Minibinder variants against a Deinococcus DUF4442 domain-containing protein

The site on the target, a DUF4442 domain-containing protein from Deinococcus, posed a mixed chemical problem. Its N-terminal helix offered flexible, greasy methionine side chains interspersed with polar ones, while a nearby loop offered exposed backbone, a leucine and a positively charged arginine. A 92-residue helical minibinder had to accommodate both surfaces at once.

Target sequence: MQTEMLTQMLATVPFNGWMNVQVTDLKPGEATCTLEPRQDLLNHIGTLHAAVQFGLAESACGVAIAGSLPGGLRAYTPLITSVNFQYVAALKGKGTARAHIEQDTMRHLLAELEAAGKTRVDVHVEVTGEDGIVAAAGTLEWYVRKNQS

Starting binder sequence: SSYLEELFEEGEELLEEILENKKDLDEDTRKELIKRLHNIIFYRVAKEYFGDNEYYKGALSSINKKAKKHLDFLRKNYPEYFTDEELDKAYN

Backbone model:
């Protein structure tokens, strides 16, 4: 039930639903998402399009942040602000993204949200193919702020 | 556990409560009813998680429309199996 509801929640953004991104795991500071290839998601050589690999990575980062928000999106709004992302190998077949927030970063996130109602958080992400080889990786910076009540 | 995990756990417990002591149905029908209840309870969870956040009002409205379709279906087709009280609890 949890991963199915997380997948449905992710799909409320139509672009994520169009890619058919699945949430397969959520742990403190960690999220895993997958995506099956479709002809319209491939580049000219039949591997997963670079933009789709980023979309999958961004989805995993967003889920990791959403799962870490005390009080949820009711209380806080996350916005992506900066991206460092590198493509290092072709990705054929099913894509897997694993997003990770380091323990120290998580502590600062929670402490700063408590103290100031806003923070910036780096989320690390790797995209792998079925062979386990990293196809893309990077760091996405997010701005998180408390909603007005 | 996180706030989101707690909301999902509350939703799962409610699903189990509603299905407790229900009379047997064939396997395919039971799976269908569980799926419909899951969509109704998903709105309950999403409503609490998103709250009044204006950036997610459209998403929440879409989830609500889907939940209402399942709610109406259960009320129409399974009135002897689900009480209005049970369905209202799942939706609210």
């Amino acid at each position: 039930m949890q991963t199915e509801m997380l997948t449905q929640m992710l799909a409320t953004v139509p672009f994520n639903g169009w890619m058919n991104v699945q949430v397969t795991d959520l742990k403190p500071g960690e999220a895993t998402c997958t995506l099956e290839p479709r002809q319209d998601l491939l580049n000219h050589i039949g591997t997963l399009h670079a933009a789709v690999q980023f979309g999958l990575a961004e989805s995993a980062c967003g889920v990791a942040i959403a799962g870490s928000l005390p009080g949820g999106l009711r209380a806080y709004t996350p916005l992506i602000t900066s991206v460092n992302f590198q493509y290092v190998a072709a990705l054929k077949g099913k894509g897997t993204a694993r997003a990770h927030i380091e323990q120290d970063t998580m502590r600062h996130l929670l402490a700063e949200l408590e103290a100031a109602g806003k923070t910036r958080v780096d989320v690390h992400v790797e995209v792998t193919g079925e062979d386990g080889i990293v196809a893309a990786a990077g760091t996405l910076e997010w701005y998180v702020r408390k909603n007005q009540s | 556990s996180s706030y989101l995990e707690e909301l999902f756990e509350e939703g799962e417990e409610l699903l189990e409560e509603i299905l407790e002591n229900k009379k047997d149905l064939d396997e395919d029908t039971r799976k269908e009813l569980i799926k419909r209840l899951h969509n109704i309870i998903f709105y309950r969870v999403a409503k609490e998680y998103f709250g009044d956040n204006e950036y997610y009002k459209g998403a929440l409205s879409s989830i609500n429309k889907k939940a209402k379709k399942h709610l109406d279906f259960l009320r129409k087709n399974y009135p002897e199996y689900f009480t209005d009280e049970e369905l209202d609890k799942a939706y609210n």

All structures and binding outcomes here were computational estimates, and none was measured. Each variant was made from, and compared with, the best design up to that point, called the parent. Residues belong to the binder unless marked as the target's.

1. Under Tyr49Phe, predicted affinity for the target held about steady. Tyr49, in helix 2, lay against target Met9, Ala66, Gly72 and Leu73 and hydrogen-bonded to the backbone of target Ala66. Phenylalanine gave up that bond but kept the ring contacts and the backbone-to-backbone bonds with target Leu73 and Arg74. Elsewhere, Leu4 lost contact with target Met9, and Leu15 with target Met1. The hydroxyl seemed dispensable, but with no clear gain the starting design remained the parent.

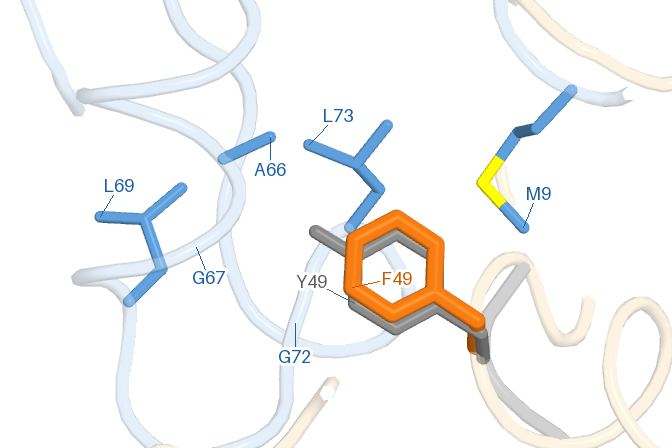
Tyr49Phe, with the old side chain in gray, the new one in orange, and target residues including Met9, Ala66 and Leu73 in blue. Here and below, any dashes link polar atoms that lie close in one sampled model; only those that persist from model to model count as bonds in the text.

2. Once Glu5Tyr was in the sequence, computed affinity was essentially unchanged. Glu5, in helix 1, only grazed target Gln2 and Leu26. Tyrosine settled against both and hydrogen-bonded to the backbone of target Leu26 and Lys27. The added contacts brought no evident benefit, perhaps because the new bonds merely replaced bonds to water. The mutation was not kept.

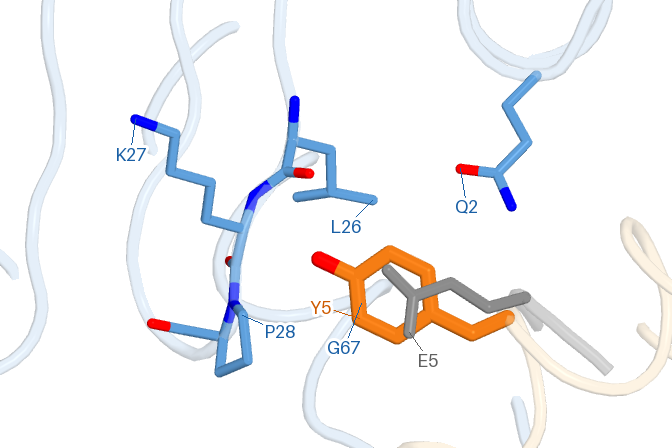
Glu5Tyr beside target Gln2, Leu26 and Lys27.

3. In the modelled complex, the variant carrying His38Phe and Phe42Tyr bound far more favorably than the parent. Both positions lay in helix 2, facing the target's N-terminal segment. His38 had touched only target Met1, whereas phenylalanine also reached target Glu4 and Met5, plausibly because a nonpolar ring suits a methionine-rich surface. Tyr42 preserved the contacts of Phe42 with target Met5, Gln8 and Met9 and added hydrogen bonds to the backbone of target Gln8 and Met9. Val45 also gained contact with target Met5, and Tyr56 with target Thr12. Neither mutation was tested alone, so the credit belonged to the pair, and both were carried into the new parent.

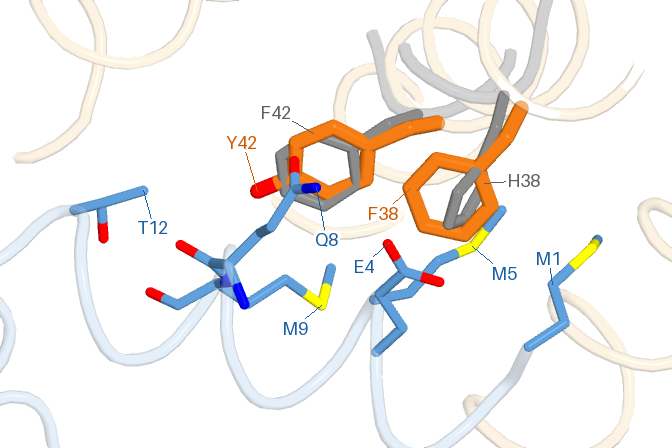
His38Phe and Phe42Tyr with target Met1, Glu4, Met5, Gln8 and Met9.

4. With Tyr56Lys and Ile63Leu, the binder was predicted to hold the target far less tightly. Tyr56, in the loop after helix 2, had rested on target Thr12 and Leu73. Lysine hydrogen-bonded to that threonine but did not replace the packing. In helix 3, Ile63 had only brushed target Thr12, and leucine made no lasting contact. Leu4 gained contact with target Leu6. Loss of the aromatic ring seemed the likelier cause, though the two effects could not be separated, and both mutations were dropped.

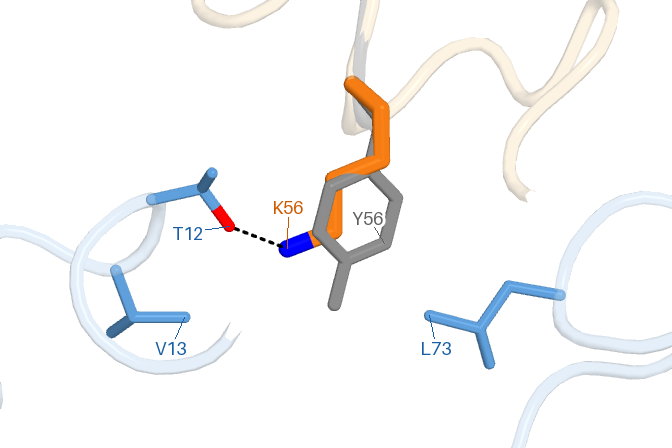
Tyr56Lys near target Thr12, Val13 and Leu73.

5. Ile41Tyr probably impaired binding, according to the prediction. Ile41, in helix 2, sat against target Met5, which the tyrosine scarcely reached despite its greater size. Phe8 also lost contact with target Met9. A long, rigid ring may have fitted poorly in a space suited to a compact, branched side chain. The parent kept Ile41.

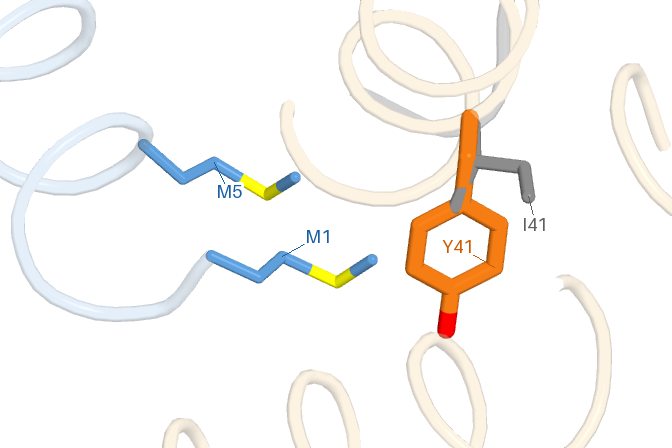
Ile41Tyr beside target Met1 and Met5.

6. Under Phe38Leu and Asp52Arg, computed affinity fell sharply. Leu38 still touched target Met1 but lost the ring's reach to target Glu4 and Met5. Loop position 52 made no stable target contact as either aspartate or arginine. Tyr55 gained a hydrogen bond to target Arg145, but Leu4 and Phe8 came away from target Met9, and Tyr42 lost its bond to the backbone of target Gln8. Poorer coverage of the target helix was a reasonable explanation, although the charge reversal could have contributed. Neither mutation was kept.

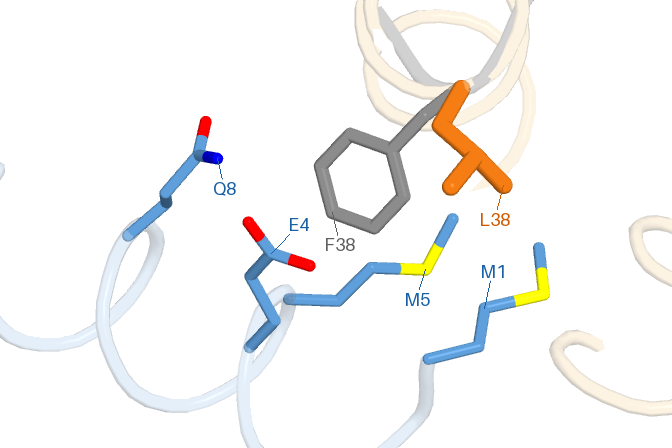
Phe38Leu with target Met1, Glu4, Met5 and Gln8.

7. Once Tyr3His and Phe50Leu were in the sequence, expected affinity was far lower. Tyr3, in helix 1, had covered target Gly71 and Gly72, where the absence of side chains lets a ring approach the backbone. Histidine covered only the first. Phe50, at the end of helix 2, had bridged target Met9 and Thr12 in the helix and target Leu73 in the loop, and leucine retained only the loop contact. Tyr56 also lost target Thr12, while Leu4 gained target Leu6. Either smaller side chain could have been costly, and the parent stood.

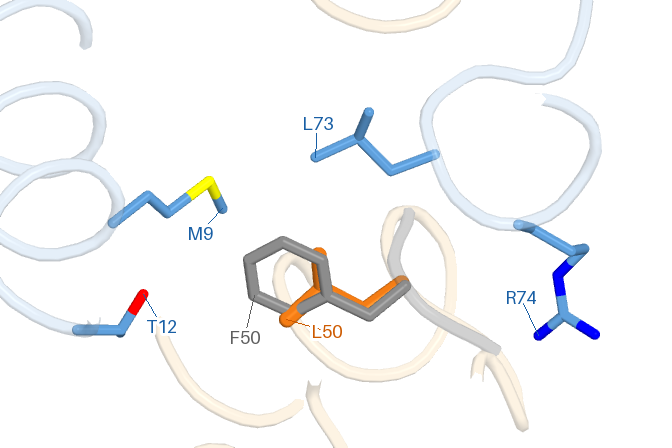
Phe50Leu among target Met9, Thr12, Leu73 and Arg74.

8. In the modelled complex, the variant with Glu5Gln and Phe50Leu bound far less favorably than the parent. Position 5 just skimmed target Gln2 before and after. Leu50 this time held target Met9 and Leu73 but again missed target Thr12. Leu4 gained target Leu6 and lost target Met9, and Tyr42 lost both its packing against that methionine and its bond to the backbone of target Gln8. Two large losses sharing Phe50Leu suggested that the ring mattered, although this mutation was never made alone. The variant was set aside.

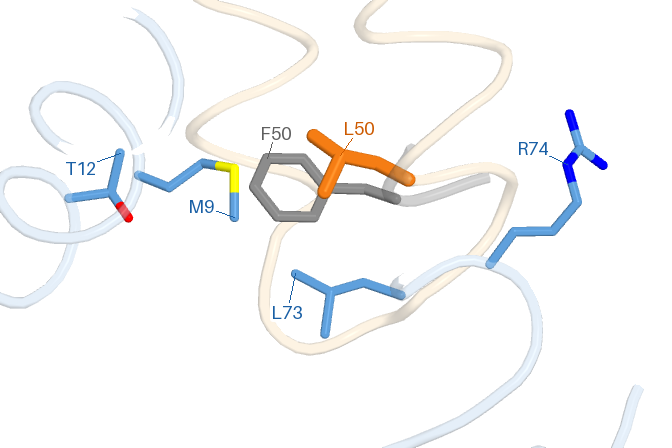
Phe50Leu with target Met9, Thr12, Leu73 and Arg74.

9. With Asp52Trp, the binder appeared in the prediction to bind much less tightly. Asp52 had no persistent contact with the target, while tryptophan lay against target Leu73 and Arg74. However, that arginine lost its salt bridge with Glu48 and its hydrogen bond with the Lys47 backbone, and Tyr3 left target Gly72. The bulky indole seemed to disturb polar interactions worth more than the surface it covered, so Asp52 stayed.

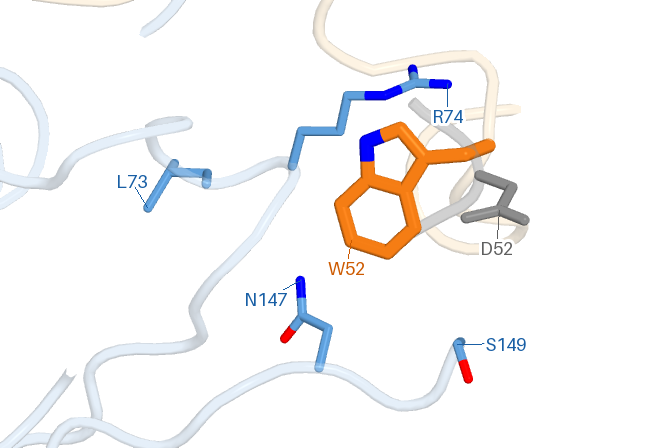
Asp52Trp near target Leu73, Arg74, Asn147 and Ser149.

10. Tyr49Leu was predicted to impair binding. Leucine kept the contact with target Met9 and the backbone bond with target Arg74, but lost the packing against target Ala66, Gly72 and Leu73 and the hydrogen bonds to target Ala66 and Leu73. Leu4 picked up that alanine, while Phe8 and Tyr42 each lost part of their contact with the target helix. Since phenylalanine had been tolerated here in the starting design, the missing ring was a likelier cause than the missing hydroxyl. The parent was retained.

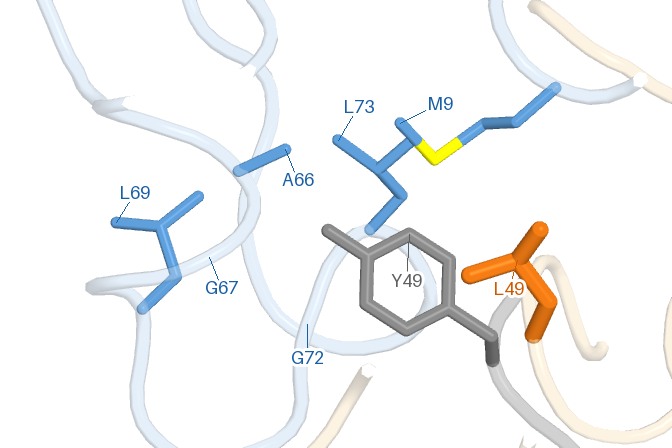
Tyr49Leu among target Met9, Ala66, Gly72 and Leu73.

11. Under Gly51Asp, predicted affinity dropped steeply. This position, just past helix 2, made only glancing contact with target Arg74 as either residue. Asp52 gained a salt bridge to the arginine, but the backbones of Lys47 and Glu48 lost their hydrogen bonds to it. Glycine can adopt backbone angles that strain other residues, so it may have allowed the helix to end in a shape that received the arginine. Gly51 was kept.

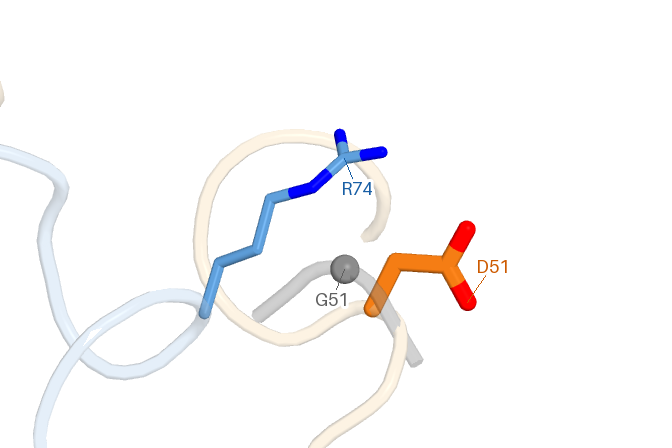
Gly51Asp beside target Arg74.

12. Once Phe8Tyr was in the sequence, computed affinity was much lower. Phe8, in helix 1, had nestled among target Gln2, Met5, Leu6 and Met9. Tyrosine held on to target Gln2 and Met5 but lost the other two. The added hydroxyl presumably lacked the room or the polar partner it needed in this largely hydrophobic patch. The mutation was discarded.

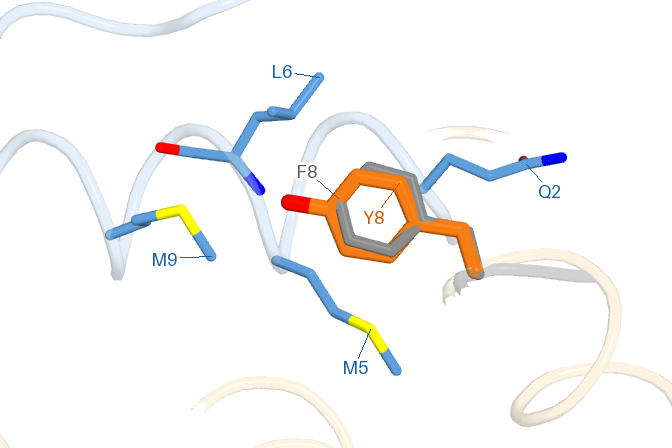
Phe8Tyr with target Gln2, Met5, Leu6 and Met9.

13. When modelled with the target, the Gly51Tyr variant bound far less favorably than the parent. Gly51 had lightly touched target Arg74, but the variant could not be placed reliably on the target, so no new contacts were available to explain the result. Poor outcomes with both aspartate and tyrosine were consistent with a need for glycine's backbone freedom. The parent was unchanged.

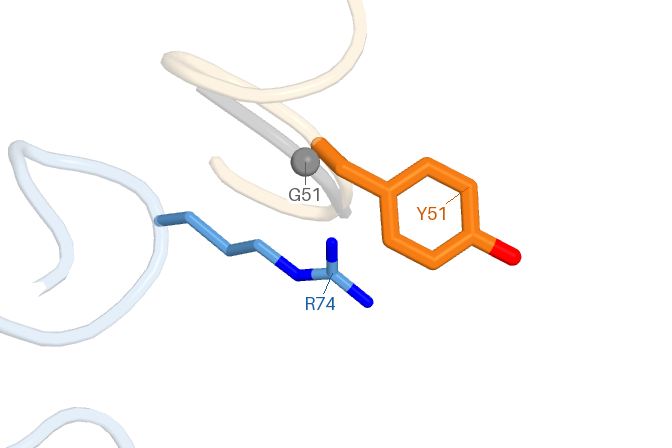
Gly51Tyr beside target Arg74.

14. With Tyr49Phe, now made in the parent carrying Phe38 and Tyr42, the binder was predicted to bind more tightly. As in the first variant, the hydrogen bond to the backbone of target Ala66 disappeared, while the ring stayed against target Met9, Ala66, Gly72 and Leu73 and the backbone bonds to target Leu73 and Arg74 survived. Burying the hydroxyl may have cost more than its bond repaid, but the contacts at this position did not explain why the benefit emerged only in this background. This variant became the parent.

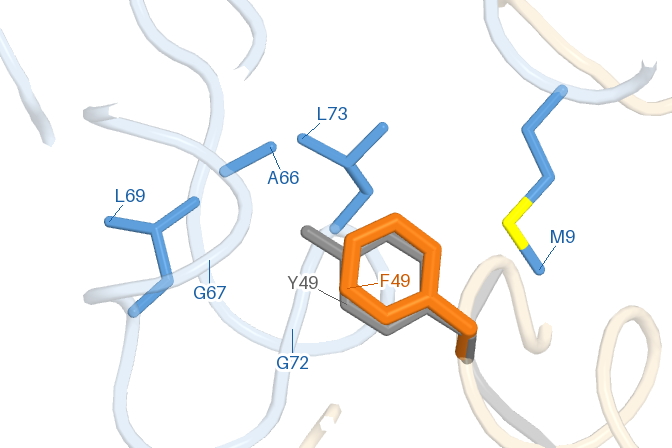
Tyr49Phe among target Met9, Ala66, Gly72 and Leu73.

15. Glu48Arg together with Phe50Thr probably weakened binding, as computed. Glu48, in helix 2, had engaged target Arg74 through a salt bridge and a backbone hydrogen bond, whereas the like-charged Arg48 hardly met it. Thr50 kept target Leu73 but lost target Met9 and Thr12. The binder also shifted on the target. Phe8 traded target Leu6 for target Met1, Ala59 gained target Met9, Phe38 left target Glu4, and Ser2 lost its bond to the backbone of target Gly67. Charge repulsion and the missing ring were both plausible causes, and neither mutation was carried forward.

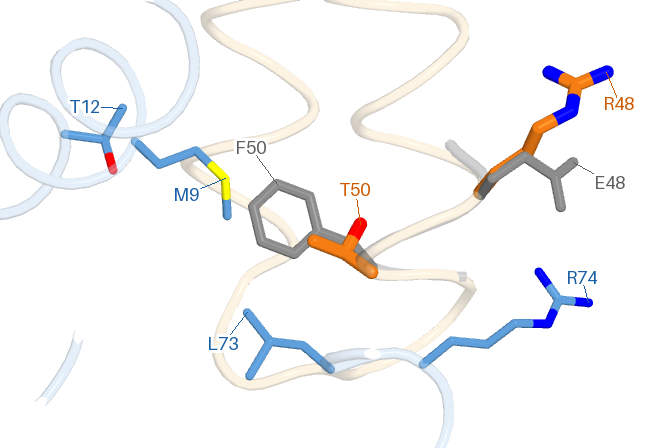
Glu48Arg and Phe50Thr with target Met9, Thr12, Leu73 and Arg74.

16. Under Phe8Leu, predicted affinity went up. In this parent Phe8 contacted target Gln2, Met5 and Leu6, and leucine kept the same partners. The gains came elsewhere: Leu4 reached target Leu26, Glu12 hydrogen-bonded to target Gln2, and Phe38 extended to target Gln8. A smaller nonpolar side chain may have let the helices settle more snugly, a reading that also fitted the poor result with the larger, more polar tyrosine. Leu8 was carried into the new parent.

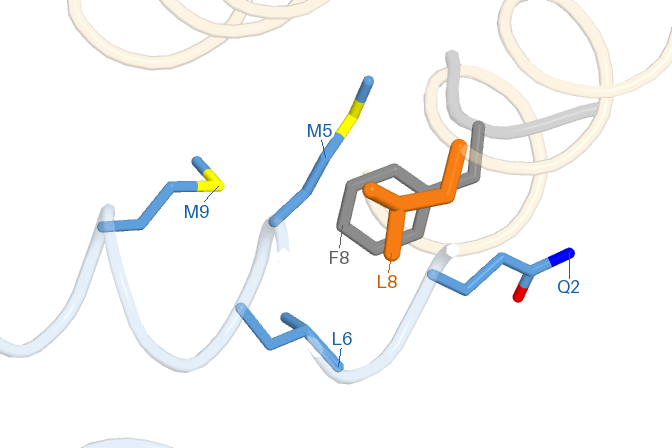
Phe8Leu with target Gln2, Met5, Leu6 and Met9.

17. Once Tyr55His was in the sequence, expected affinity was about the same. Tyr55, in the loop after helix 2, had leaned on target Thr77, which histidine only grazed, while Tyr56 gained contact with target Thr12. Either the changes offset each other or the contact at position 55 contributed little. The parent kept Tyr55.

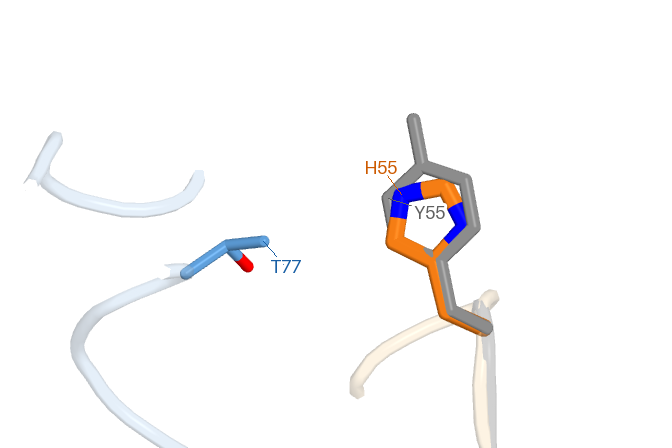
Tyr55His beside target Thr77.

The best design overall was variant 16, which carried Phe8Leu, His38Phe, Phe42Tyr and Tyr49Phe. It was predicted to bind far better than the starting design, and its interface was modelled with confidence.

Final binder sequence: SSYLEELLEEGEELLEEILENKKDLDEDTRKELIKRLFNIIYYRVAKEFFGDNEYYKGALSSINKKAKKHLDFLRKNYPEYFTDEELDKAYN

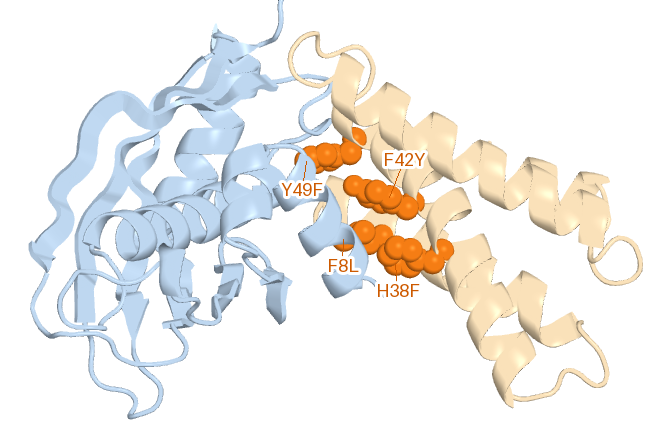
The whole final complex, with the target in pale blue, the binder in pale orange and the side chains that differ from the start as orange spheres.

Along the target's methionine-rich N-terminal helix, the predictions favored closely fitted, mostly nonpolar side chains. Phe38 and Tyr42 were favored as a pair, the first spreading over the helix and the second also bonding to its backbone. Positions 8 and 41 did best with leucine and isoleucine, respectively, and tyrosine was disfavored at both. Between the target's helix and its Leu73 loop, the predictions favored an aromatic ring at position 49, preferably phenylalanine once Phe38 and Tyr42 were present. They also supported keeping the rings of Phe50, Tyr56 and Tyr3, although that evidence came only from paired mutations.

Around target Arg74, the predictions favored preserving the end of helix 2 and its turn, with an acidic residue at 48, the backbones of 47 and 48 available for hydrogen bonds, glycine at 51 and no bulky tryptophan at 52. Positions 5 and 55 each tolerated a single mutation without gain. Extra bulk or an extra hydrogen bond did not by itself improve predicted binding, and the changes to avoid were those that stripped rings from the target's loop, crowded its helix or disturbed the bonds to its arginine.